# Shaping a nanobody against the S1 domain of exoribonuclease 2

The nanobody covered a surface of beta strands running out to the C-terminal end of its target, the S1 motif domain of exoribonuclease 2 from Buchnera aphidicola subsp. Baizongia pistaciae. This surface offered nonpolar side chains, accessible backbone, amide groups and an aspartate. All structures and all changes in binding described here were computed, and none was checked by experiment.

Target sequence: KNSFNAEIIDVFRSGIRVRSLKNGANIFIPSSFLHNIRNELLCHQDQGIVYINDKKMYSVSDIIQVKLINIRTQTRNLIGKPV

Starting nanobody: QVQLVESGGGSVQAGGSLRLSCAASGNTSKVRSYGWFRQAPGKEREGVAALMIGDGSTYYADSVKGRFTVSLDNAKNTVYLQMNSLKPEDTALYYCAASRIIQFAGPLPAENVDYWGQGTQVTVSA

Residues are numbered sequentially along each chain, without an antibody numbering scheme. At the start, the binder's CDR3 made most of the contacts, through Ile101 to Phe104 and through Asn112, while Arg32 reached in from CDR1. Each candidate was built on the best design so far and compared with it, and its replacements were carried forward only if it came out ahead.

## 1. p.Ile102Thr

In CDR3, Ile102 rested against the target's Tyr58, Asp62 and Ile64, and its backbone hydrogen-bonded to that of Ile63 and Gln65. The threonine candidate was a far poorer predicted binder, with no reliable placement on the target. Threonine kept the beta branch but was smaller and polar, so it probably covered the tyrosine and isoleucine less well.

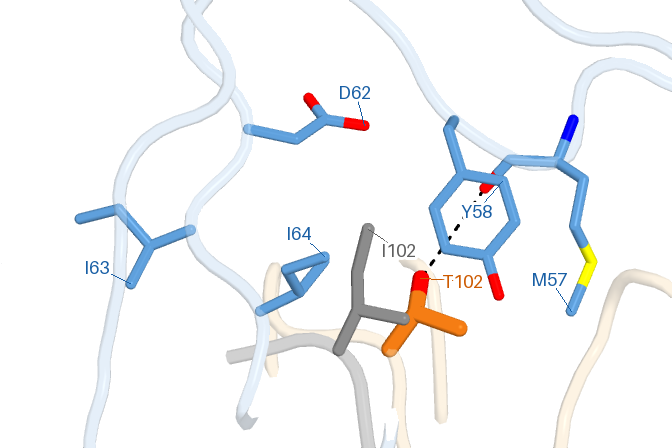
The p.Ile102Thr replacement, with the old side chain gray, the new one orange, and target residues including Tyr58, Asp62 and Ile64 blue. Dashes in these pictures mark polar contacts in a single prediction; the text follows the consensus of the predictions, so the two can differ.

## 2. p.Val31Ile

Val31, in CDR1, had no lasting contact with the target. Lengthening it to isoleucine left predicted binding essentially unchanged. The new residue made no lasting contact either, so its extra carbon apparently had nothing to bury against. Valine stayed.

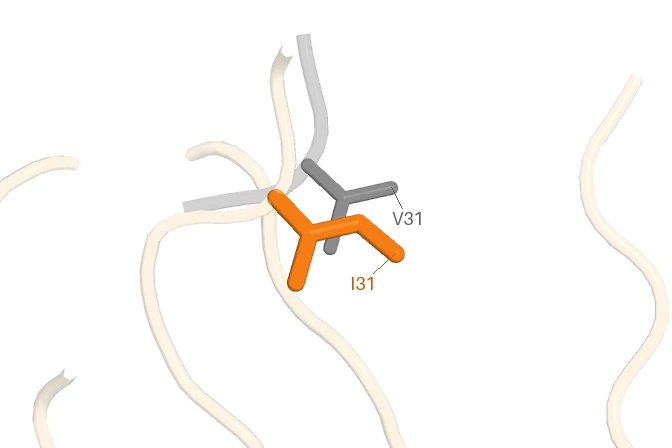
The p.Val31Ile replacement, with no target residue near enough to be drawn.

## 3. p.Ile101Thr

The binder's Ile101 lay against Asn5, Ile63 and Ile64 of the target. With threonine there, the modelled interaction got much weaker, and the binding arrangement became uncertain. Shrinking the side chain and adding a hydroxyl plausibly spoiled its fit against the target's isoleucines.

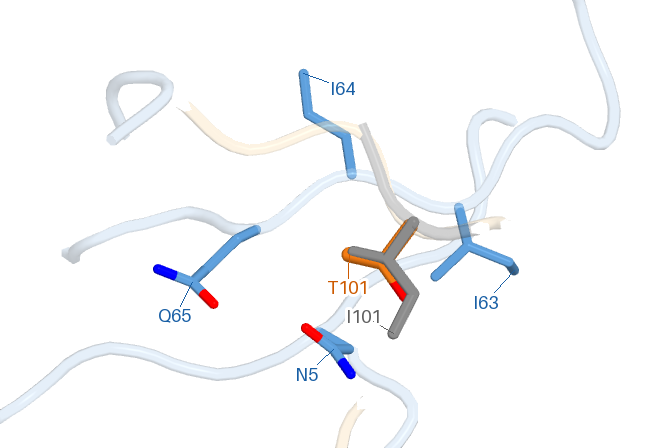
The p.Ile101Thr replacement beside target Asn5, Ile63, Ile64 and Gln65.

## 4. p.Gly54Leu/p.Ile102Leu

Gly54, in CDR2, only grazed the target's Lys55, whereas Ile102 sat against its Tyr58, Asp62 and Ile64. Putting leucine at both positions was expected to hurt badly, and no dependable complex emerged. Leucine has isoleucine's size but branches farther out, which may have disturbed the fit at 102. The replacement at 54 could also have been responsible.

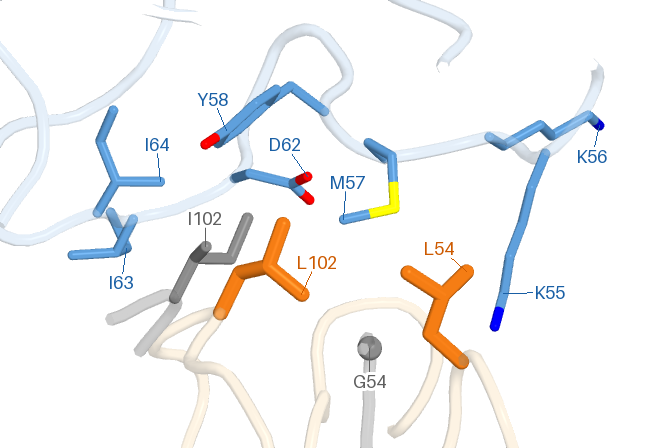
The p.Gly54Leu/p.Ile102Leu replacements with target Lys55, Met57, Tyr58 and Ile64.

## 5. p.Ile102Ser

Serine took the place of Ile102, whose side chain met the target's Tyr58, Asp62 and Ile64. The modelled interaction became far weaker, without a convincing orientation for the nanobody. Serine can form the same backbone hydrogen bonds in principle, so the result suggested that the side chain's packing was needed as well.

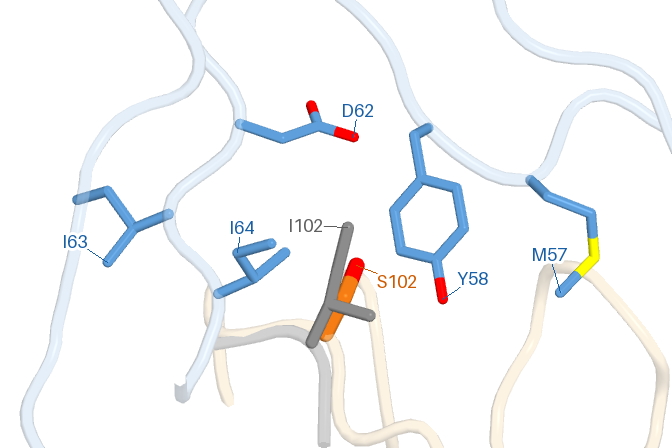
The p.Ile102Ser replacement near target Tyr58, Asp62 and Ile64.

## 6. p.Ile101Tyr

An aromatic ring replaced Ile101 where it touched the target's Asn5, Ile63 and Ile64. This candidate was a much poorer predicted binder and could not be positioned with confidence. Since both a smaller and a larger residue had fared badly, the site seemed to favor a compact, nonpolar shape.

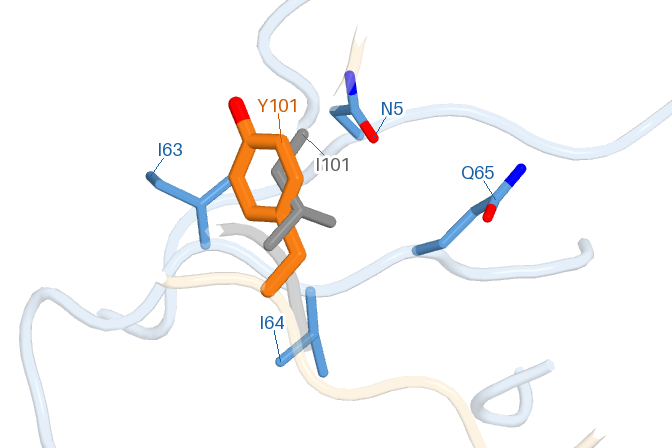
The p.Ile101Tyr replacement alongside target Asn5, Ile63, Ile64 and Gln65.

## 7. p.Arg32Thr

Arg32 formed a salt bridge from CDR1 to the target's Asp62. Threonine was expected to hurt greatly, and the model of the complex was no longer trustworthy. A short, neutral side chain offers neither arginine's reach nor its charge, so losing the salt bridge was the likely cause.

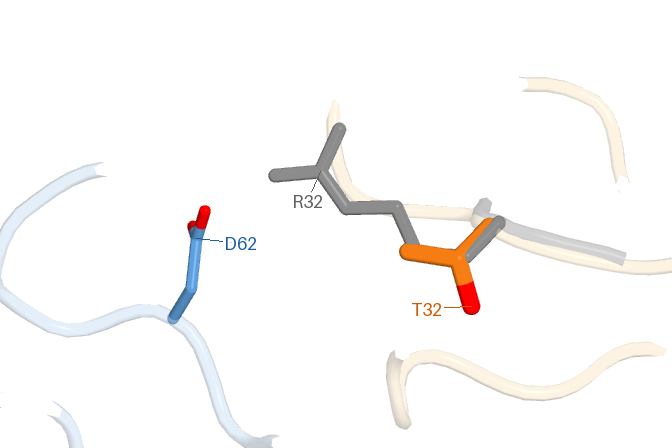
The p.Arg32Thr replacement and target Asp62.

## 8. p.Ile102Phe/p.Phe104Met

Ile102 touched the target's Tyr58, Asp62 and Ile64. Phe104 leaned on the target's Pro82 and Val83 and shared backbone hydrogen bonding with Val83. Changing both made the modelled interaction much weaker and left the binding mode unresolved. A ring may have crowded position 102, or flexible methionine may have packed less well at 104, but the effects could not be separated.

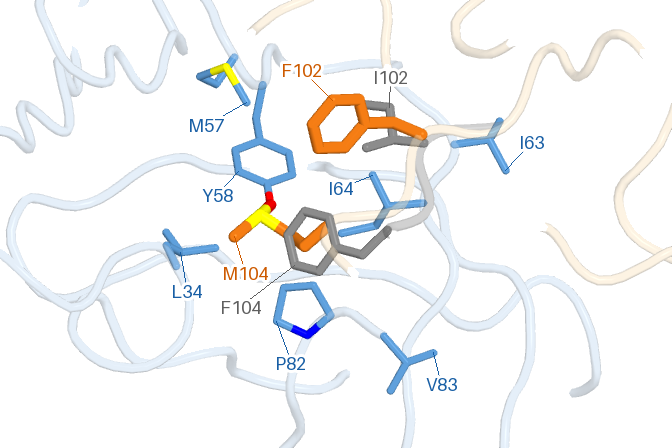
The p.Ile102Phe/p.Phe104Met replacements among target Tyr58, Ile64, Pro82 and Val83.

## 9. p.Arg32Lys/p.Asn112Thr

Arg32 paired with the target's Asp62, and Asn112, in CDR3, hydrogen-bonded to its Asn5 and Gln65. The double replacement gave a far poorer predicted binder, with no credible docked structure. Lysine kept the charge but lacked arginine's flat, forked tip, while threonine lacked asparagine's amide. Either loss could have mattered.

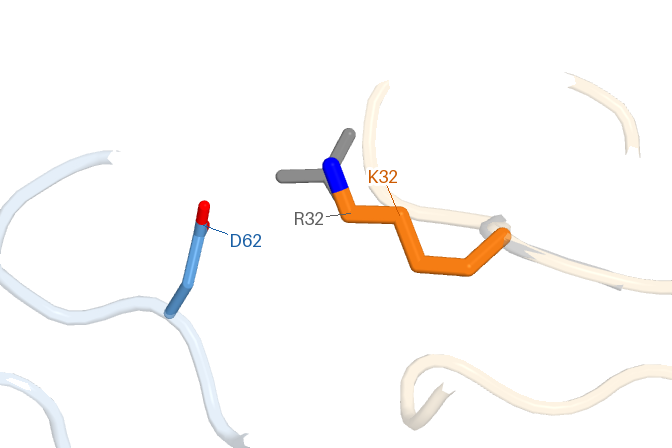
The p.Arg32Lys replacement near target Asp62, with the candidate laid onto the earlier design's pose.

## 10. p.Gln103Leu

In CDR3, Gln103 lay against the target's Gln65. Leucine was expected to hurt considerably, and the nanobody's position became doubtful. A polar neighbor may have suited an amide better than a branched hydrocarbon, although no hydrogen bond from Gln103 had been seen to support that explanation.

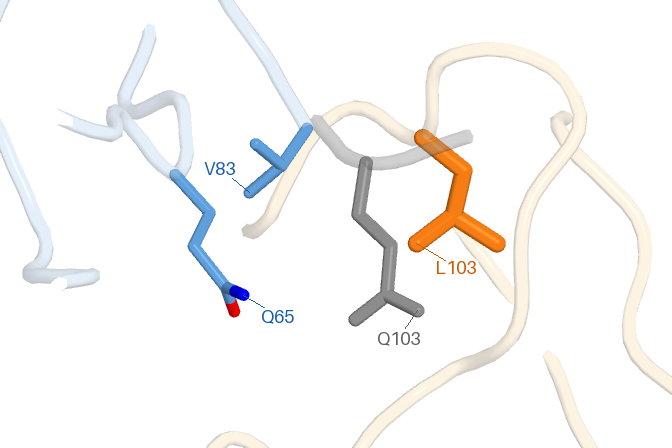
The p.Gln103Leu replacement next to target Gln65 and Val83.

## 11. p.Asp55Leu

Asp55, in CDR2, made no persistent contact with the target. With leucine in its place, the modelled interaction got much stronger, and this became the best design so far.

Leu55 made no persistent contact either. Elsewhere, however, the binder's Arg32 gained a hydrogen bond to the backbone of target Met57, and its Phe104 began to pack against target Tyr58. The benefit therefore looked indirect. Removing a negative charge may have freed Arg32 or let the loops settle differently, but the contacts did not establish how.

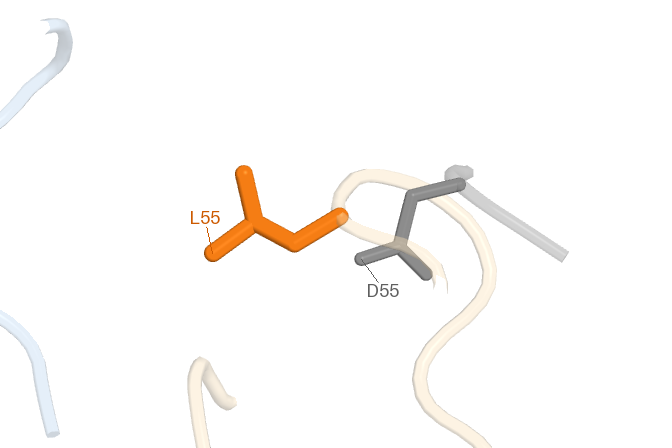
The p.Asp55Leu replacement, with no target residue close enough to appear.

## 12. p.Ile102Val

In the design carrying Leu55, Ile102 still met the target's Tyr58, Asp62 and Ile64. Trimming it to valine produced a far poorer predicted binder that could not be placed reliably. Valine is nonpolar and beta-branched too, so polarity alone could not explain the results at this position. Isoleucine's full shape seemed to matter, down to its last carbon.

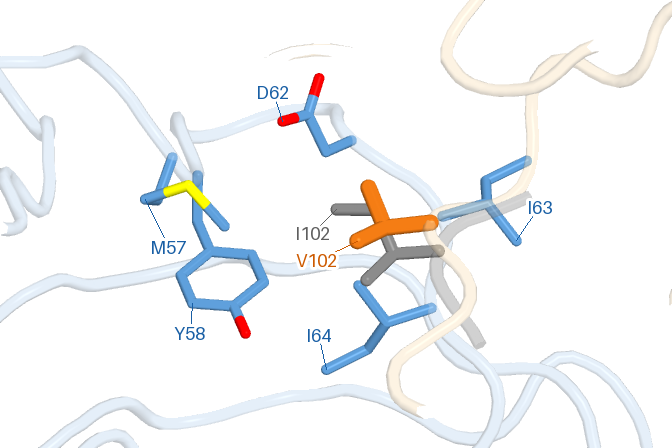
The p.Ile102Val replacement facing target Tyr58, Asp62 and Ile64.

## 13. p.Lys30Ser/p.Gly54Val

Lys30, in CDR1, had no regular target contact, and Gly54 now just brushed the target's Met57. Together the replacements were expected to help, and both joined Leu55 in the best design so far.

Ser30 made no regular contact, but Val54 nestled against the target's Met57 and Tyr58. Adding nonpolar surface where glycine had no side chain was a plausible source of the gain, though neither replacement was tested alone.

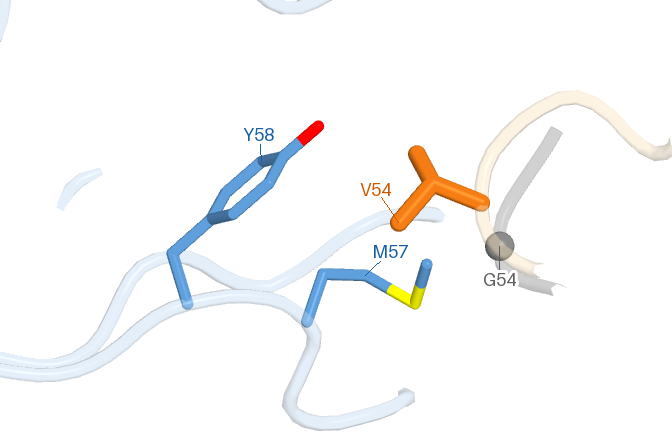
The p.Gly54Val replacement with target Met57 and Tyr58.

## 14. p.Arg32Ile/p.Val54Ala

Arg32 held the target's Asp62 and the backbone of Met57, while Val54 packed against its Met57 and Tyr58. The modelled interaction got far weaker with this pair, and no firm binding arrangement was found. Isoleucine could supply neither of arginine's polar interactions, and alanine offered less surface than valine. The earlier threonine result made the loss of Arg32 the stronger suspect, without clearing position 54.

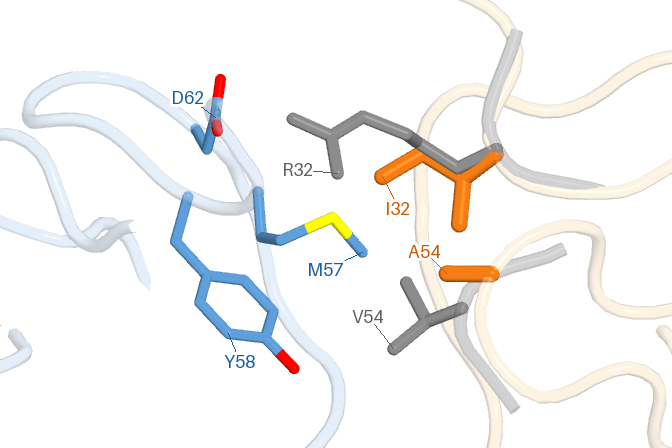
The p.Arg32Ile/p.Val54Ala replacements near target Met57, Tyr58 and Asp62, with the candidate laid onto the earlier design's pose.

## 15. p.Ala105Tyr

Ala105, in CDR3, made only glancing contact with the target's Gln65 and Val83. The tyrosine candidate was a better predicted binder and became the best design so far.

Tyr105 packed against target Val83 and formed backbone hydrogen bonding with it. Because that bonding did not involve the tyrosine hydroxyl, the ring probably helped by covering the valine and holding the two backbones together.

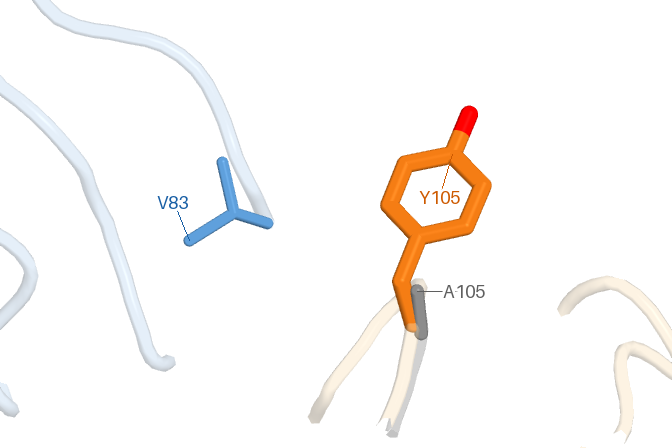
The p.Ala105Tyr replacement beside target Val83.

## 16. p.Ile101Met

Ile101 now rested on the target's Asn5 and Ile63. Methionine was expected to hurt severely, leaving the complex poorly defined, so isoleucine stayed. Methionine is nonpolar and similar in volume, but unbranched and flexible. Taken with threonine and tyrosine, it suggested a need for a side chain that was both nonpolar and compactly branched.

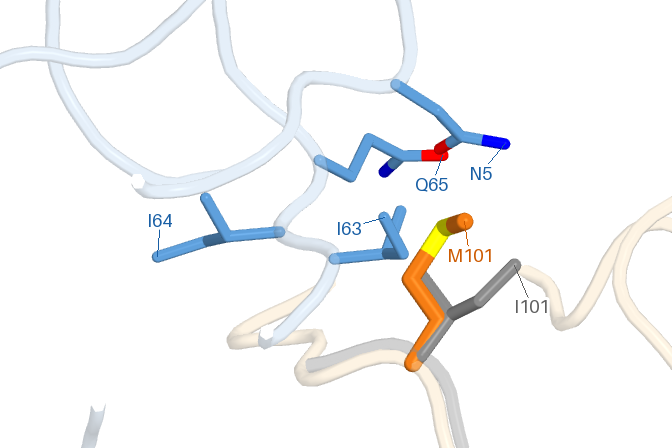
The p.Ile101Met replacement near target Asn5, Ile63, Ile64 and Gln65, with the candidate laid onto the earlier design's pose.

## What the predictions favored

The best design overall was candidate 15, carrying p.Lys30Ser/p.Gly54Val/p.Asp55Leu/p.Ala105Tyr. It was a far better predicted binder than the starting nanobody, and its interface was modelled with confidence.

Final nanobody: QVQLVESGGGSVQAGGSLRLSCAASGNTSSVRSYGWFRQAPGKEREGVAALMIVLGSTYYADSVKGRFTVSLDNAKNTVYLQMNSLKPEDTALYYCAASRIIQFYGPLPAENVDYWGQGTQVTVSA

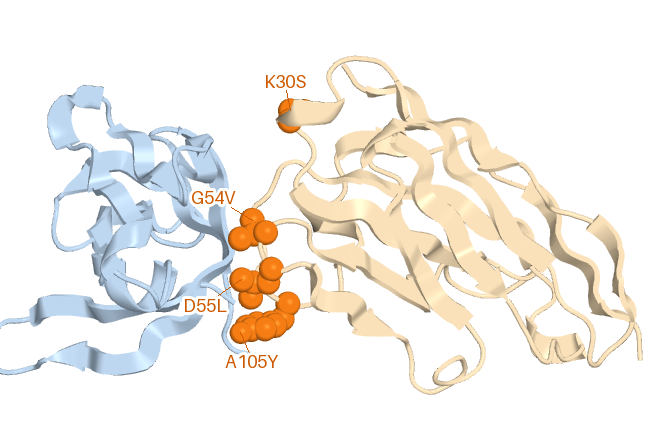
The whole final complex, with the target pale blue, the binder pale orange, and side chains that differ from the start as orange spheres.

The predictions favored a closely fitted CDR3 with its backbone bonded to the target's Ile63, Gln65 and Val83. Isoleucine was preferred at binder position 101, against target Asn5 and Ile63, and at 102, against Tyr58, Asp62 and Ile64. Gln103 suited target Gln65, and arginine at 32 served both Asp62 and the Met57 backbone. Phe104, on target Tyr58, Pro82 and Val83, and Asn112, bonded to Asn5, also belonged to the interface, though neither was varied alone.

Gains came around this core, with leucine rather than aspartate at binder position 55, an aromatic ring at 105 against target Val83, and, alongside Ser30, a small branched hydrocarbon at 54 against target Met57 and Tyr58. The predictions argued against removing Arg32, putting leucine at 103, or altering Ile101 or Ile102, even to chemically similar residues.